Reshaping a nanobody against a Streptomyces CdiI domain protein

The starting design is a nanobody modelled against the helices and adjoining loops of a CdiI immunity protein domain-containing protein from Streptomyces.

Target sequence: MREQIISAVQALSDPDHQRRVWIERQYPHPGYFDDLTMNIHILYDDTAVLDDPSAAIGTTLRDASEARTIQCLADRLDEILDALEPEADEAAYLGHPLWPGVVEAAAQAHAALTR

Starting nanobody: QVQLVESGGALVQPGGSLRLSCAASGFISSIAYYRWYRQAPGKEREWVAAISRSTGRTTYEDSVKGRFTISRDDARNTVYLQMNSLKPEDTAVYYCAAISKSQAFYRGPSEDLYHWGQGTQVTVSS

Predicted starting complex, target first:
């Protein structure tokens, strides 16, 4: 599970990857797939790390420092969810003024998880 | 999966009040927000109100602002719609819908992504 979290926050931290792969569907080889939904599903559903980061300390997260970076990412995601209508697509998220804050929080989480 | 059961629909007089309930069960920990929709006979389903599960922020369709209040009870996994100053044009089947946080980031036909209740009939007549 921890490796899935690292992979998902890395993808969320990388706008060039998001543009090339999620929007333009430029996959590096046959059989490869990635998009916003897959990474969000990892963080909310598969690992549930965004639901209660402090509860994941001692399992998928090492300490309170990691949990704080994950909580920050969760907060940025909650803000953009509240700002967009339910019918918003990937391009609407990636182009939204709040999306850079998501990218930055994901980058800080990735740095904490990979130190 | 999430399952939703609405209740509380009734016949009321104009100017009256009614409280609808929507009980959620199943995998609810990842719900991003709940919405109320309504559908009058011969009309398309329309959005009425929404509440964010994480922040508690509410939004309303213009025709119900000031009359309707959406709220939640996390301990019971239940969402409410308090409807005051009811008018005949509020007559409809009311539907509760839930969308997970993961589904909120995925754009597709909204009906395919929402978990819907069976609906509850509200009739406002003199």
């Amino acid at each position: 599970m921890r490796e899935q979290i690292i992979s998902a926050v890395q993808a969320l931290s990388d706008p060039d990857h998001q543009r090339r792969v999620w929007i333009e569907r430029q996959y590096p080889h046959p059989g490869y797939f990635d998009d916003l939904t897959m990474n969000i599903h990892i963080l909310y559903d598969d690992t549930a790390v965004l639901d209660d980061p402090s509860a994941a300390i001692g399992t998928t997260l090492r300490d309170a420092s990691e949990a704080r970076t994950i909580q920050c990412l969760a907060d940025r995601l909650d803000e953009i969810l509240d700002a967009l209508e339910p019918e918003a697509d990937e391009a609407a998220y990636l182009g939204h003024p709040l999306w850079p804050g998501v990218v930055e929080a994901a980058a800080q989480a990735h740095a904490a998880l990979t130190r | 999966q999430v399952q939703l059961v609405e209740s509380g629909g009734a016949l009321v007089q104009p100017g009256g009040s009614l409280r609808l309930s929507c009980a959620a069960s199943g995998f609810i920990s990842s719900i991003a927000y709940y919405r109320w929709y309504r559908q009058a006979p011969g009309k398309e389903r329309e959005w009425v109100a929404a509440i964010s599960r994480s922040t508690g922020r509410t939004t309303y369709e213009d025709s119900v602002k000031g009359r309707f209040t959406i709220s939640r009870d996390d301990a019971r996994n239940t969402v409410y719609l308090q409807m005051n100053s009811l008018k005949p044009e509020d007559t409809a089947v009311y539907y509760c819908a839930a969308i997970s946080k993961s589904q909120a980031f995925y754009r597709g036909p909204s009906e395919d992504l929402y978990h819907w209740g069976q609906g509850t009939q509200v009739t406002v007549s003199s």

Every structure and binding outcome here comes from computation, not experiment. Residues are numbered sequentially along each chain, without an antibody numbering scheme.

In the nanobody's CDR1 loop, Y33 and R35 rest on target P86, while S52, T55 and R57 of CDR2 gather around target D82. From CDR3, K101 forms a salt bridge with target D78, and F105 sits among target L36, I40, L77, L81 and Y93. Each mutant is made from and compared with the baseline, the best design so far.

1. Does K101F/Y106S/Y114V bring stronger binding than the baseline? Result: No, predicted binding weakens. Phenylalanine cannot keep the lysine's salt bridge to target D78, and serine removes the ring that lies against target T37; binder Y114 only grazes target P86. The mutant cannot be placed reliably, so these explanations are inferences.

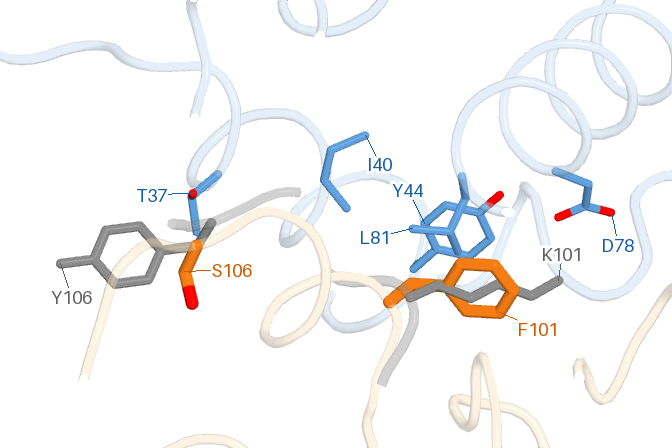
K101F and Y106S near target T37, Y44 and D78, with old side chains gray, new ones orange and target residues blue. Throughout, dashed lines are the polar contacts of just the one model drawn; a bond that most other predictions lack is treated as absent in the text.

2. Does S29Y/T55R tend to improve or spoil binding? Result: It tends to improve predicted binding and becomes the baseline. Binder T55 hydrogen-bonds to target D82; R55 bonds through its backbone and also lies against that aspartate, where positive charge plausibly helps. Position 29 only brushes target D51 either way, while binder Y33 gains a hydrogen bond to the target's L84 backbone.

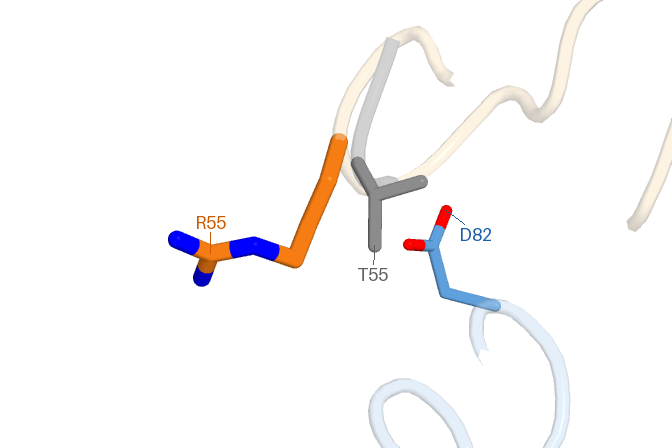
T55R beside target D82, with the old binder laid onto the new pose.

3. Would Q103R/Y106L hurt the binder's grip? Result: Yes, it is expected to weaken binding. Binder Q103 has no lasting partner, while Y106 leans on target T37. With no dependable pose for the mutant, the cause stays open.

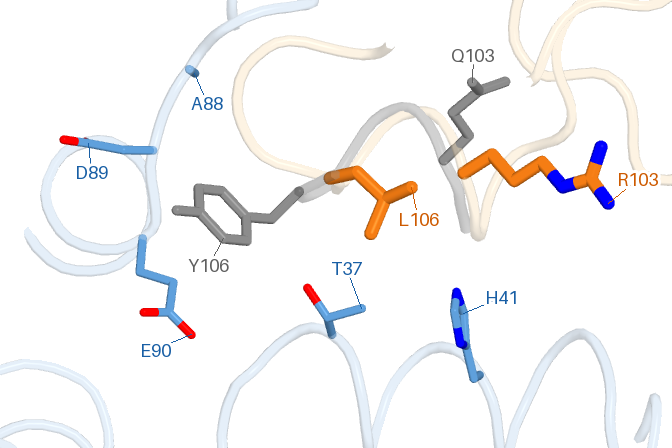
Q103R and Y106L with target T37, H41 and D89.

4. Does F27Y/S52D bind more strongly than the baseline? Result: No, modelled binding weakens. In the baseline, F27 touches target D51 and S52 hydrogen-bonds to target D82. An aspartate at 52 may repel that acid, although the mutant's placement is too uncertain to tell.

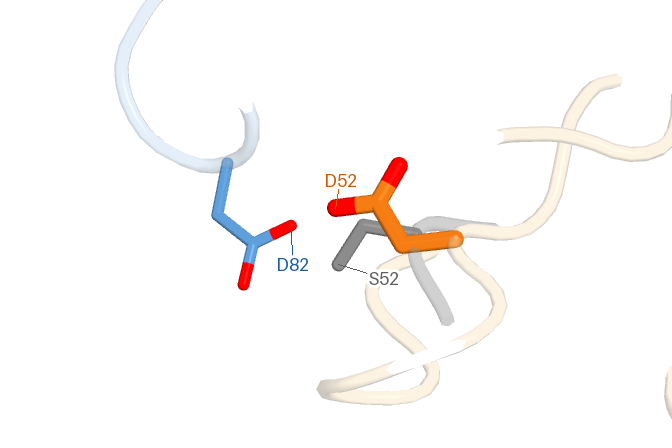
S52D beside target D82.

5. Is Y33W/S100T likely to improve or spoil binding? Result: It improves predicted binding, and both substitutions are kept. Like the tyrosine, W33 rests on target P86 and hydrogen-bonds to the target's L81 backbone, though the bond to target L84 is lost. Its broader ring may cover the proline better. Binder position 100 makes no steady contact before or after, but could act indirectly.

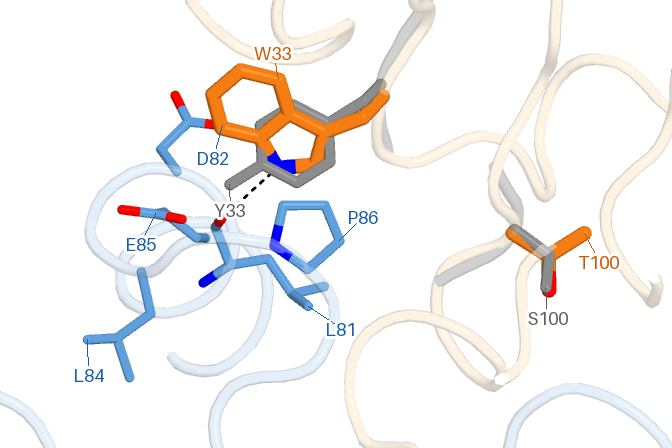
Y33W and S100T with target L81, L84 and P86.

6. Would F105W/R107N loosen the binder's hold? Result: Yes, predicted binding falls sharply. W105 keeps the phenylalanine's hydrophobic partners and adds target I80 and W99, but loses a backbone hydrogen bond to target T37. N107 touches target D89, giving up the arginine's salt bridge with target E90. The lost polar bonds may outweigh the extra packing.

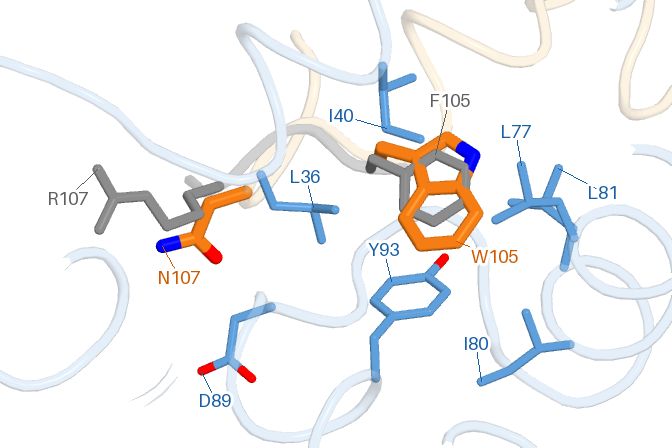
F105W and R107N with target L36, I40, I80, D89 and Y93.

7. Does W33Y/Y106R strengthen binding over the baseline? Result: No, computed binding weakens. Y33 stays on target P86 and regains the bond to the target's L84 backbone. R106 only skims target T37, P86 and A88, whereas the tyrosine sits against T37. Less aromatic surface at either site could be responsible.

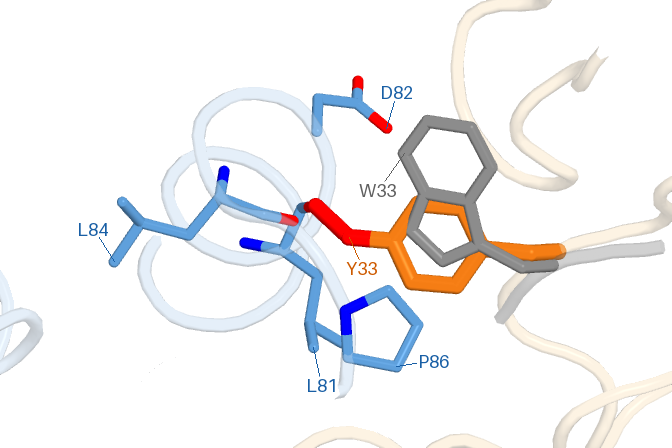
W33Y with target L81, L84 and P86.

8. Does K101N/G108S/Y114F tend to help or spoil binding? Result: It spoils predicted binding badly. Asparagine is short and neutral, so it probably replaces neither the lysine's pairing with target D78 nor its packing against target Y44 and L81. F114 lacks the hydroxyl for a hydrogen bond to target E87, and binder G108 has no regular contact to lose. No trustworthy pose emerges.

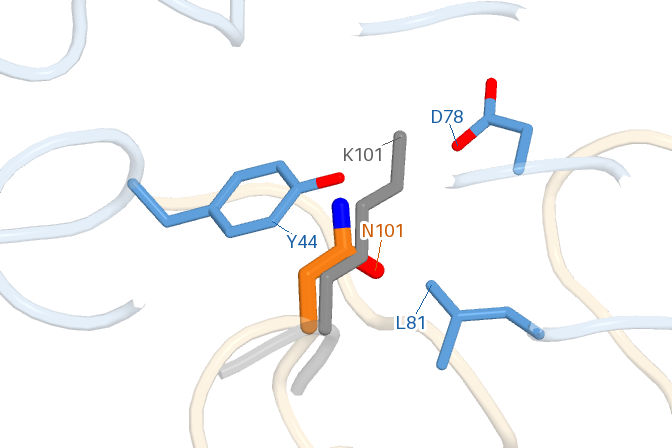
K101N with target Y44, D78 and L81.

9. Would S52M/K101V hurt the grip? Result: Yes, it is expected to weaken binding greatly. Hydrophobic side chains replace the serine that bonds to target D82 and the lysine that pairs with target D78. Stripping those acids of partners is a likely cost, though the new arrangement is unresolved.

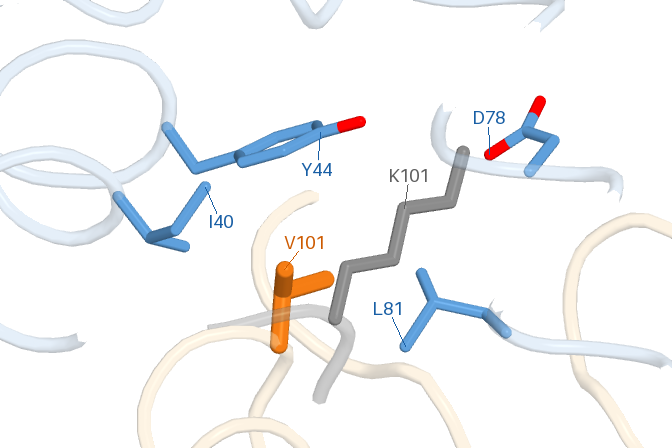
K101V with target I40, Y44, D78 and L81.

10. Does S102V/R107H bring stronger binding? Result: No, predicted binding roughly matches the baseline, which stays. V102 trades the serine's hydrogen bond to target D45 for contact with target H41, still touching target Y44. H107 remains against target E90 without the salt bridge. Those polar links appear dispensable or compensated.

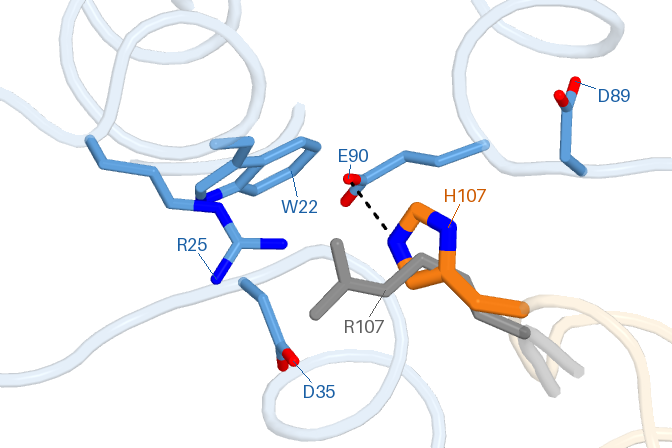
R107H with target R25, D89 and E90.

11. Should S30R/Y106I/D112E improve or spoil binding? Result: It improves modelled binding, and all three substitutions carry forward. Where S30 hardly reaches target D51, the long, positive R30 forms a salt bridge with it, the likeliest source of the gain. I106 touches target T37 more lightly than the tyrosine does, and binder position 112 still has no consistent partner.

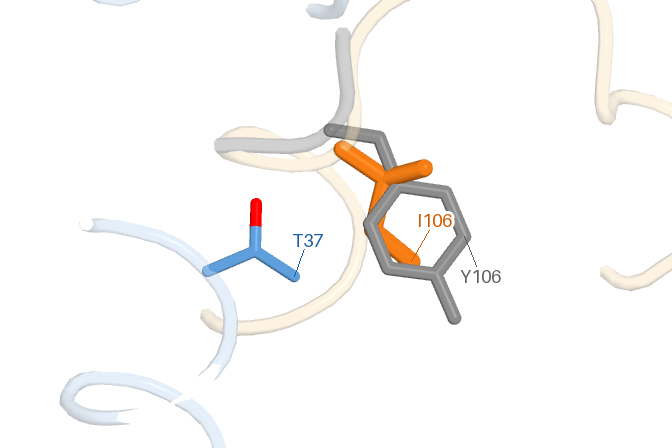
Y106I beside target T37.

12. Would R107P/S110G weaken the binder's hold? Result: No, predicted binding holds about steady, and the baseline is unchanged. Proline keeps the contact with target D89 and removes a positive charge near target R25. The backbones of binder G108 and G110 gain hydrogen bonds to target E87, while binder R35 loses its salt bridge there, so the effects may cancel.

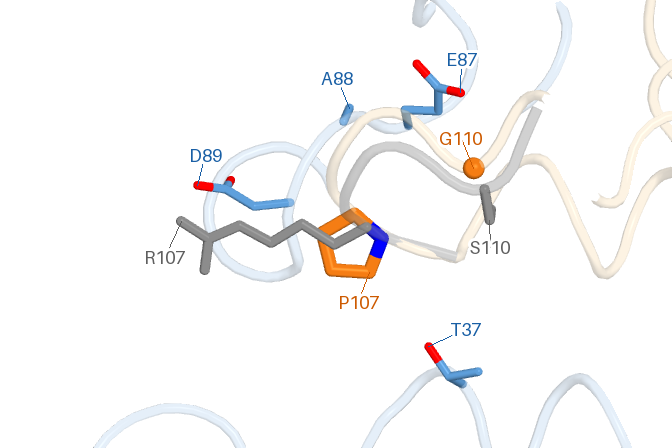
R107P and S110G with target E87, A88 and D89.

13. Does K101H/A104F bind more tightly than the baseline? Result: No, computed binding is far weaker. Histidine, mostly neutral, is a doubtful partner for target D78. Binder A104 nestles against target P86 with its backbone bonded to that of target E87, so phenylalanine may crowd the spot. There is no reliable pose to check either idea.

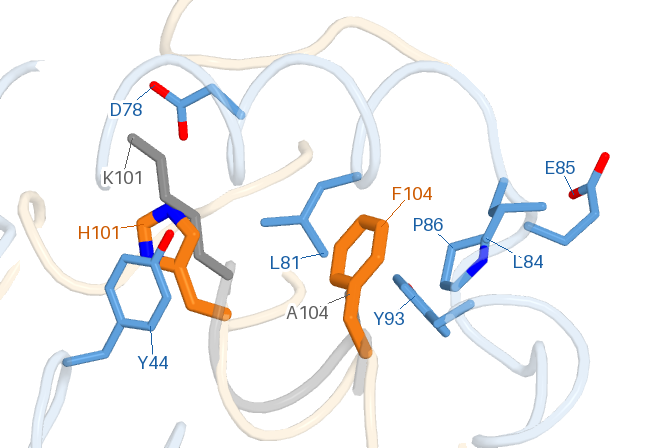
K101H and A104F with target Y44, D78, L81 and P86.

14. Does Y29S/W33E/R55T tend to improve or harm binding? Result: It harms predicted binding severely. E33 scarcely reaches target P86 and loses the tryptophan's hydrogen bonds to the target backbone at L81 and L84. T55 still touches target D82 but lacks the backbone bond, while S29 swaps packing for a hydrogen bond at target D51. Losing the ring and shifting toward negative charge probably both suit this acidic surface poorly.

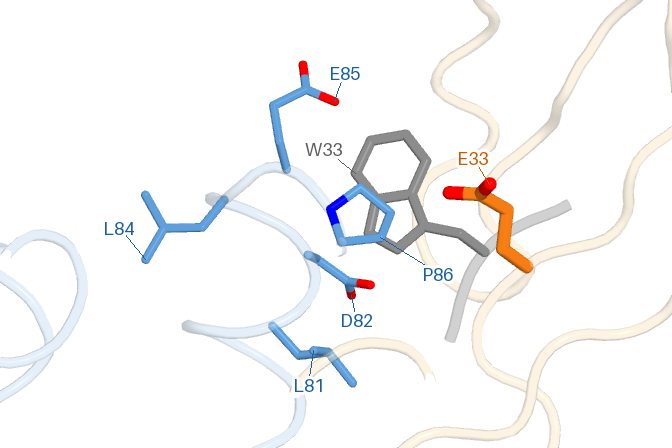
W33E with target L81, L84, E85 and P86.

15. Would A32V/R57N hurt the binder's grip? Result: Yes, modelled binding drops steeply. V32 sits more snugly on target L81 than alanine does, and N57 bonds to the target's D82 backbone where arginine makes only glancing contact. Binder R30 loses its packing against target D51, but the contacts do not explain so large a fall.

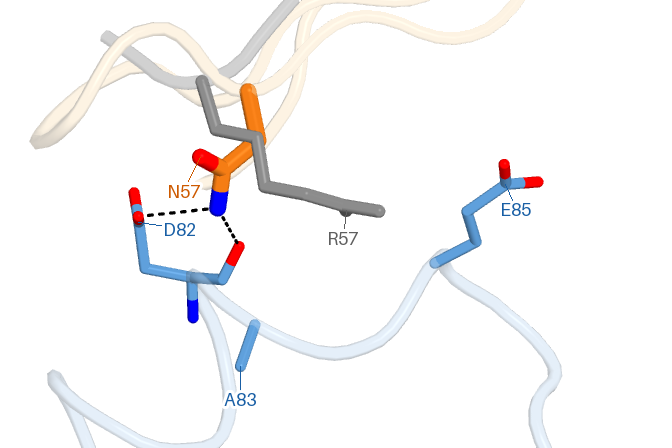
R57N with target D82, A83 and E85.

16. Does Y29S/R107P bring stronger binding than the baseline? Result: Yes, stronger binding is predicted, and this becomes the baseline. S29 has less contact with target D51 than the tyrosine. P107 stays on target D89 without the arginine's charge near target R25, and binder G108 and S110 gain hydrogen bonds to target E87 as binder R35 loses its salt bridge. Unlike mutant 12, this one keeps the S110 hydroxyl, which may make the difference, though Y29S could also contribute.

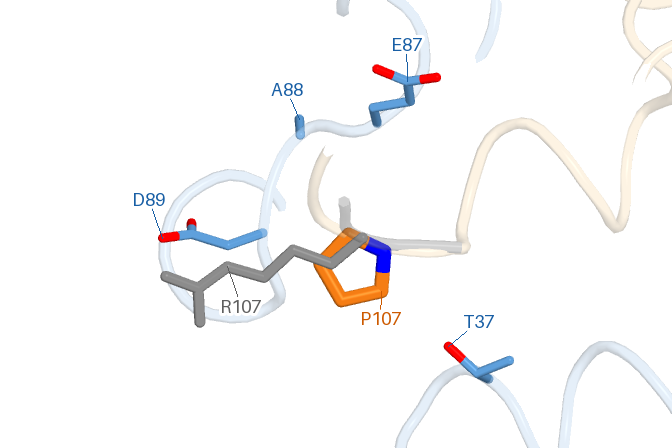
R107P with target T37, E87 and D89.

17. Is S54R/K101T likely to improve or spoil binding? Result: It is predicted to spoil binding badly. Threonine lacks the lysine's reach and charge for target D78, and arginine may be too bulky where binder S54 meets target D82. Both readings are tentative, since the mutant finds no convincing pose.

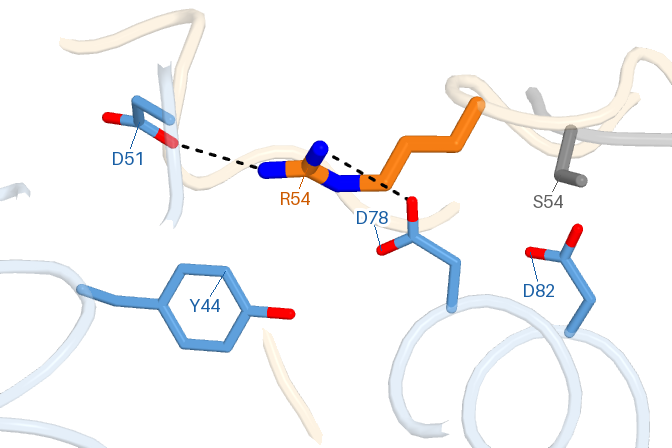
S54R with target D51, D78 and D82.

18. Would W33Y/P107R loosen the grip? Result: Yes, computed binding is much weaker. Y33 keeps the tryptophan's contacts with target L81 and P86 and adds a bond to the target's L84 backbone. R107 still touches target D89 but returns positive charge near target R25, and binder T59 loses its hydrogen bond to target E85. Repulsion and the smaller ring may both play a part.

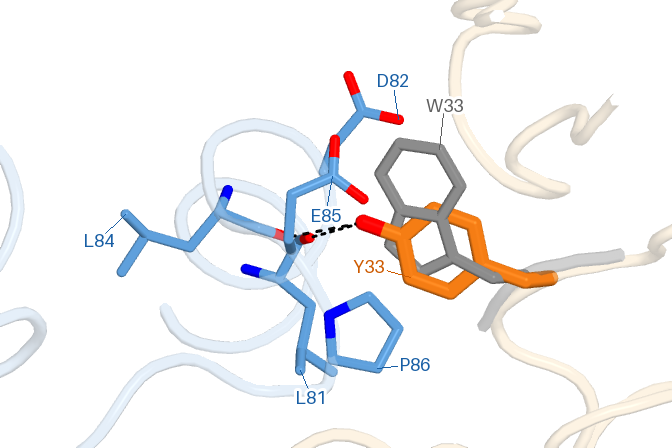
W33Y with target L81, L84, E85 and P86.

The best design overall is mutant 16, predicted to bind far better than the start. It carries S30R/Y33W/T55R/S100T/Y106I/R107P/D112E, with position 29 back at serine.

Final nanobody: QVQLVESGGALVQPGGSLRLSCAASGFISRIAWYRWYRQAPGKEREWVAAISRSRGRTTYEDSVKGRFTISRDDARNTVYLQMNSLKPEDTAVYYCAAITKSQAFIPGPSEELYHWGQGTQVTVSS

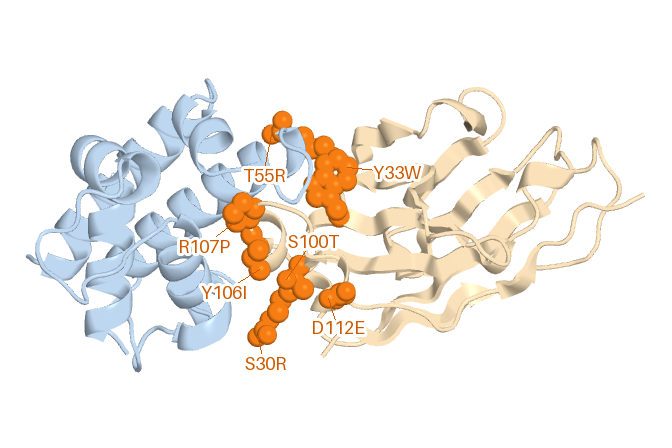
The final complex, with the target pale blue, the binder pale orange and side chains that differ from the start as orange spheres.

So what does this target want? The predictions favor positive charges and hydrogen-bond donors facing its acids: binder R30 at target D51, K101 at target D78, S52 and R55 at target D82, and R57 and T59 at target E85. They also favor rings on its nonpolar patches, with binder W33 on target P86 and F105 among target L36, I40, L81 and Y93. Along the target's loop from P86 to D89, compact CDR3 residues fare well: A104, G108 and S110 hydrogen-bond to target E87, and P107 rests on target D89.

The clearest thing to avoid is replacing binder K101, since every mutant that does so loses both predicted affinity and a reliable pose. The predictions also disfavor mutants with acids at binder positions 33 or 52, or with extra bulk at 104 or 105. Positive charge is not welcome everywhere, as arginine at binder position 107 lies near target R25. Because the substitutions always come in groups, each of these single-position preferences remains an inference.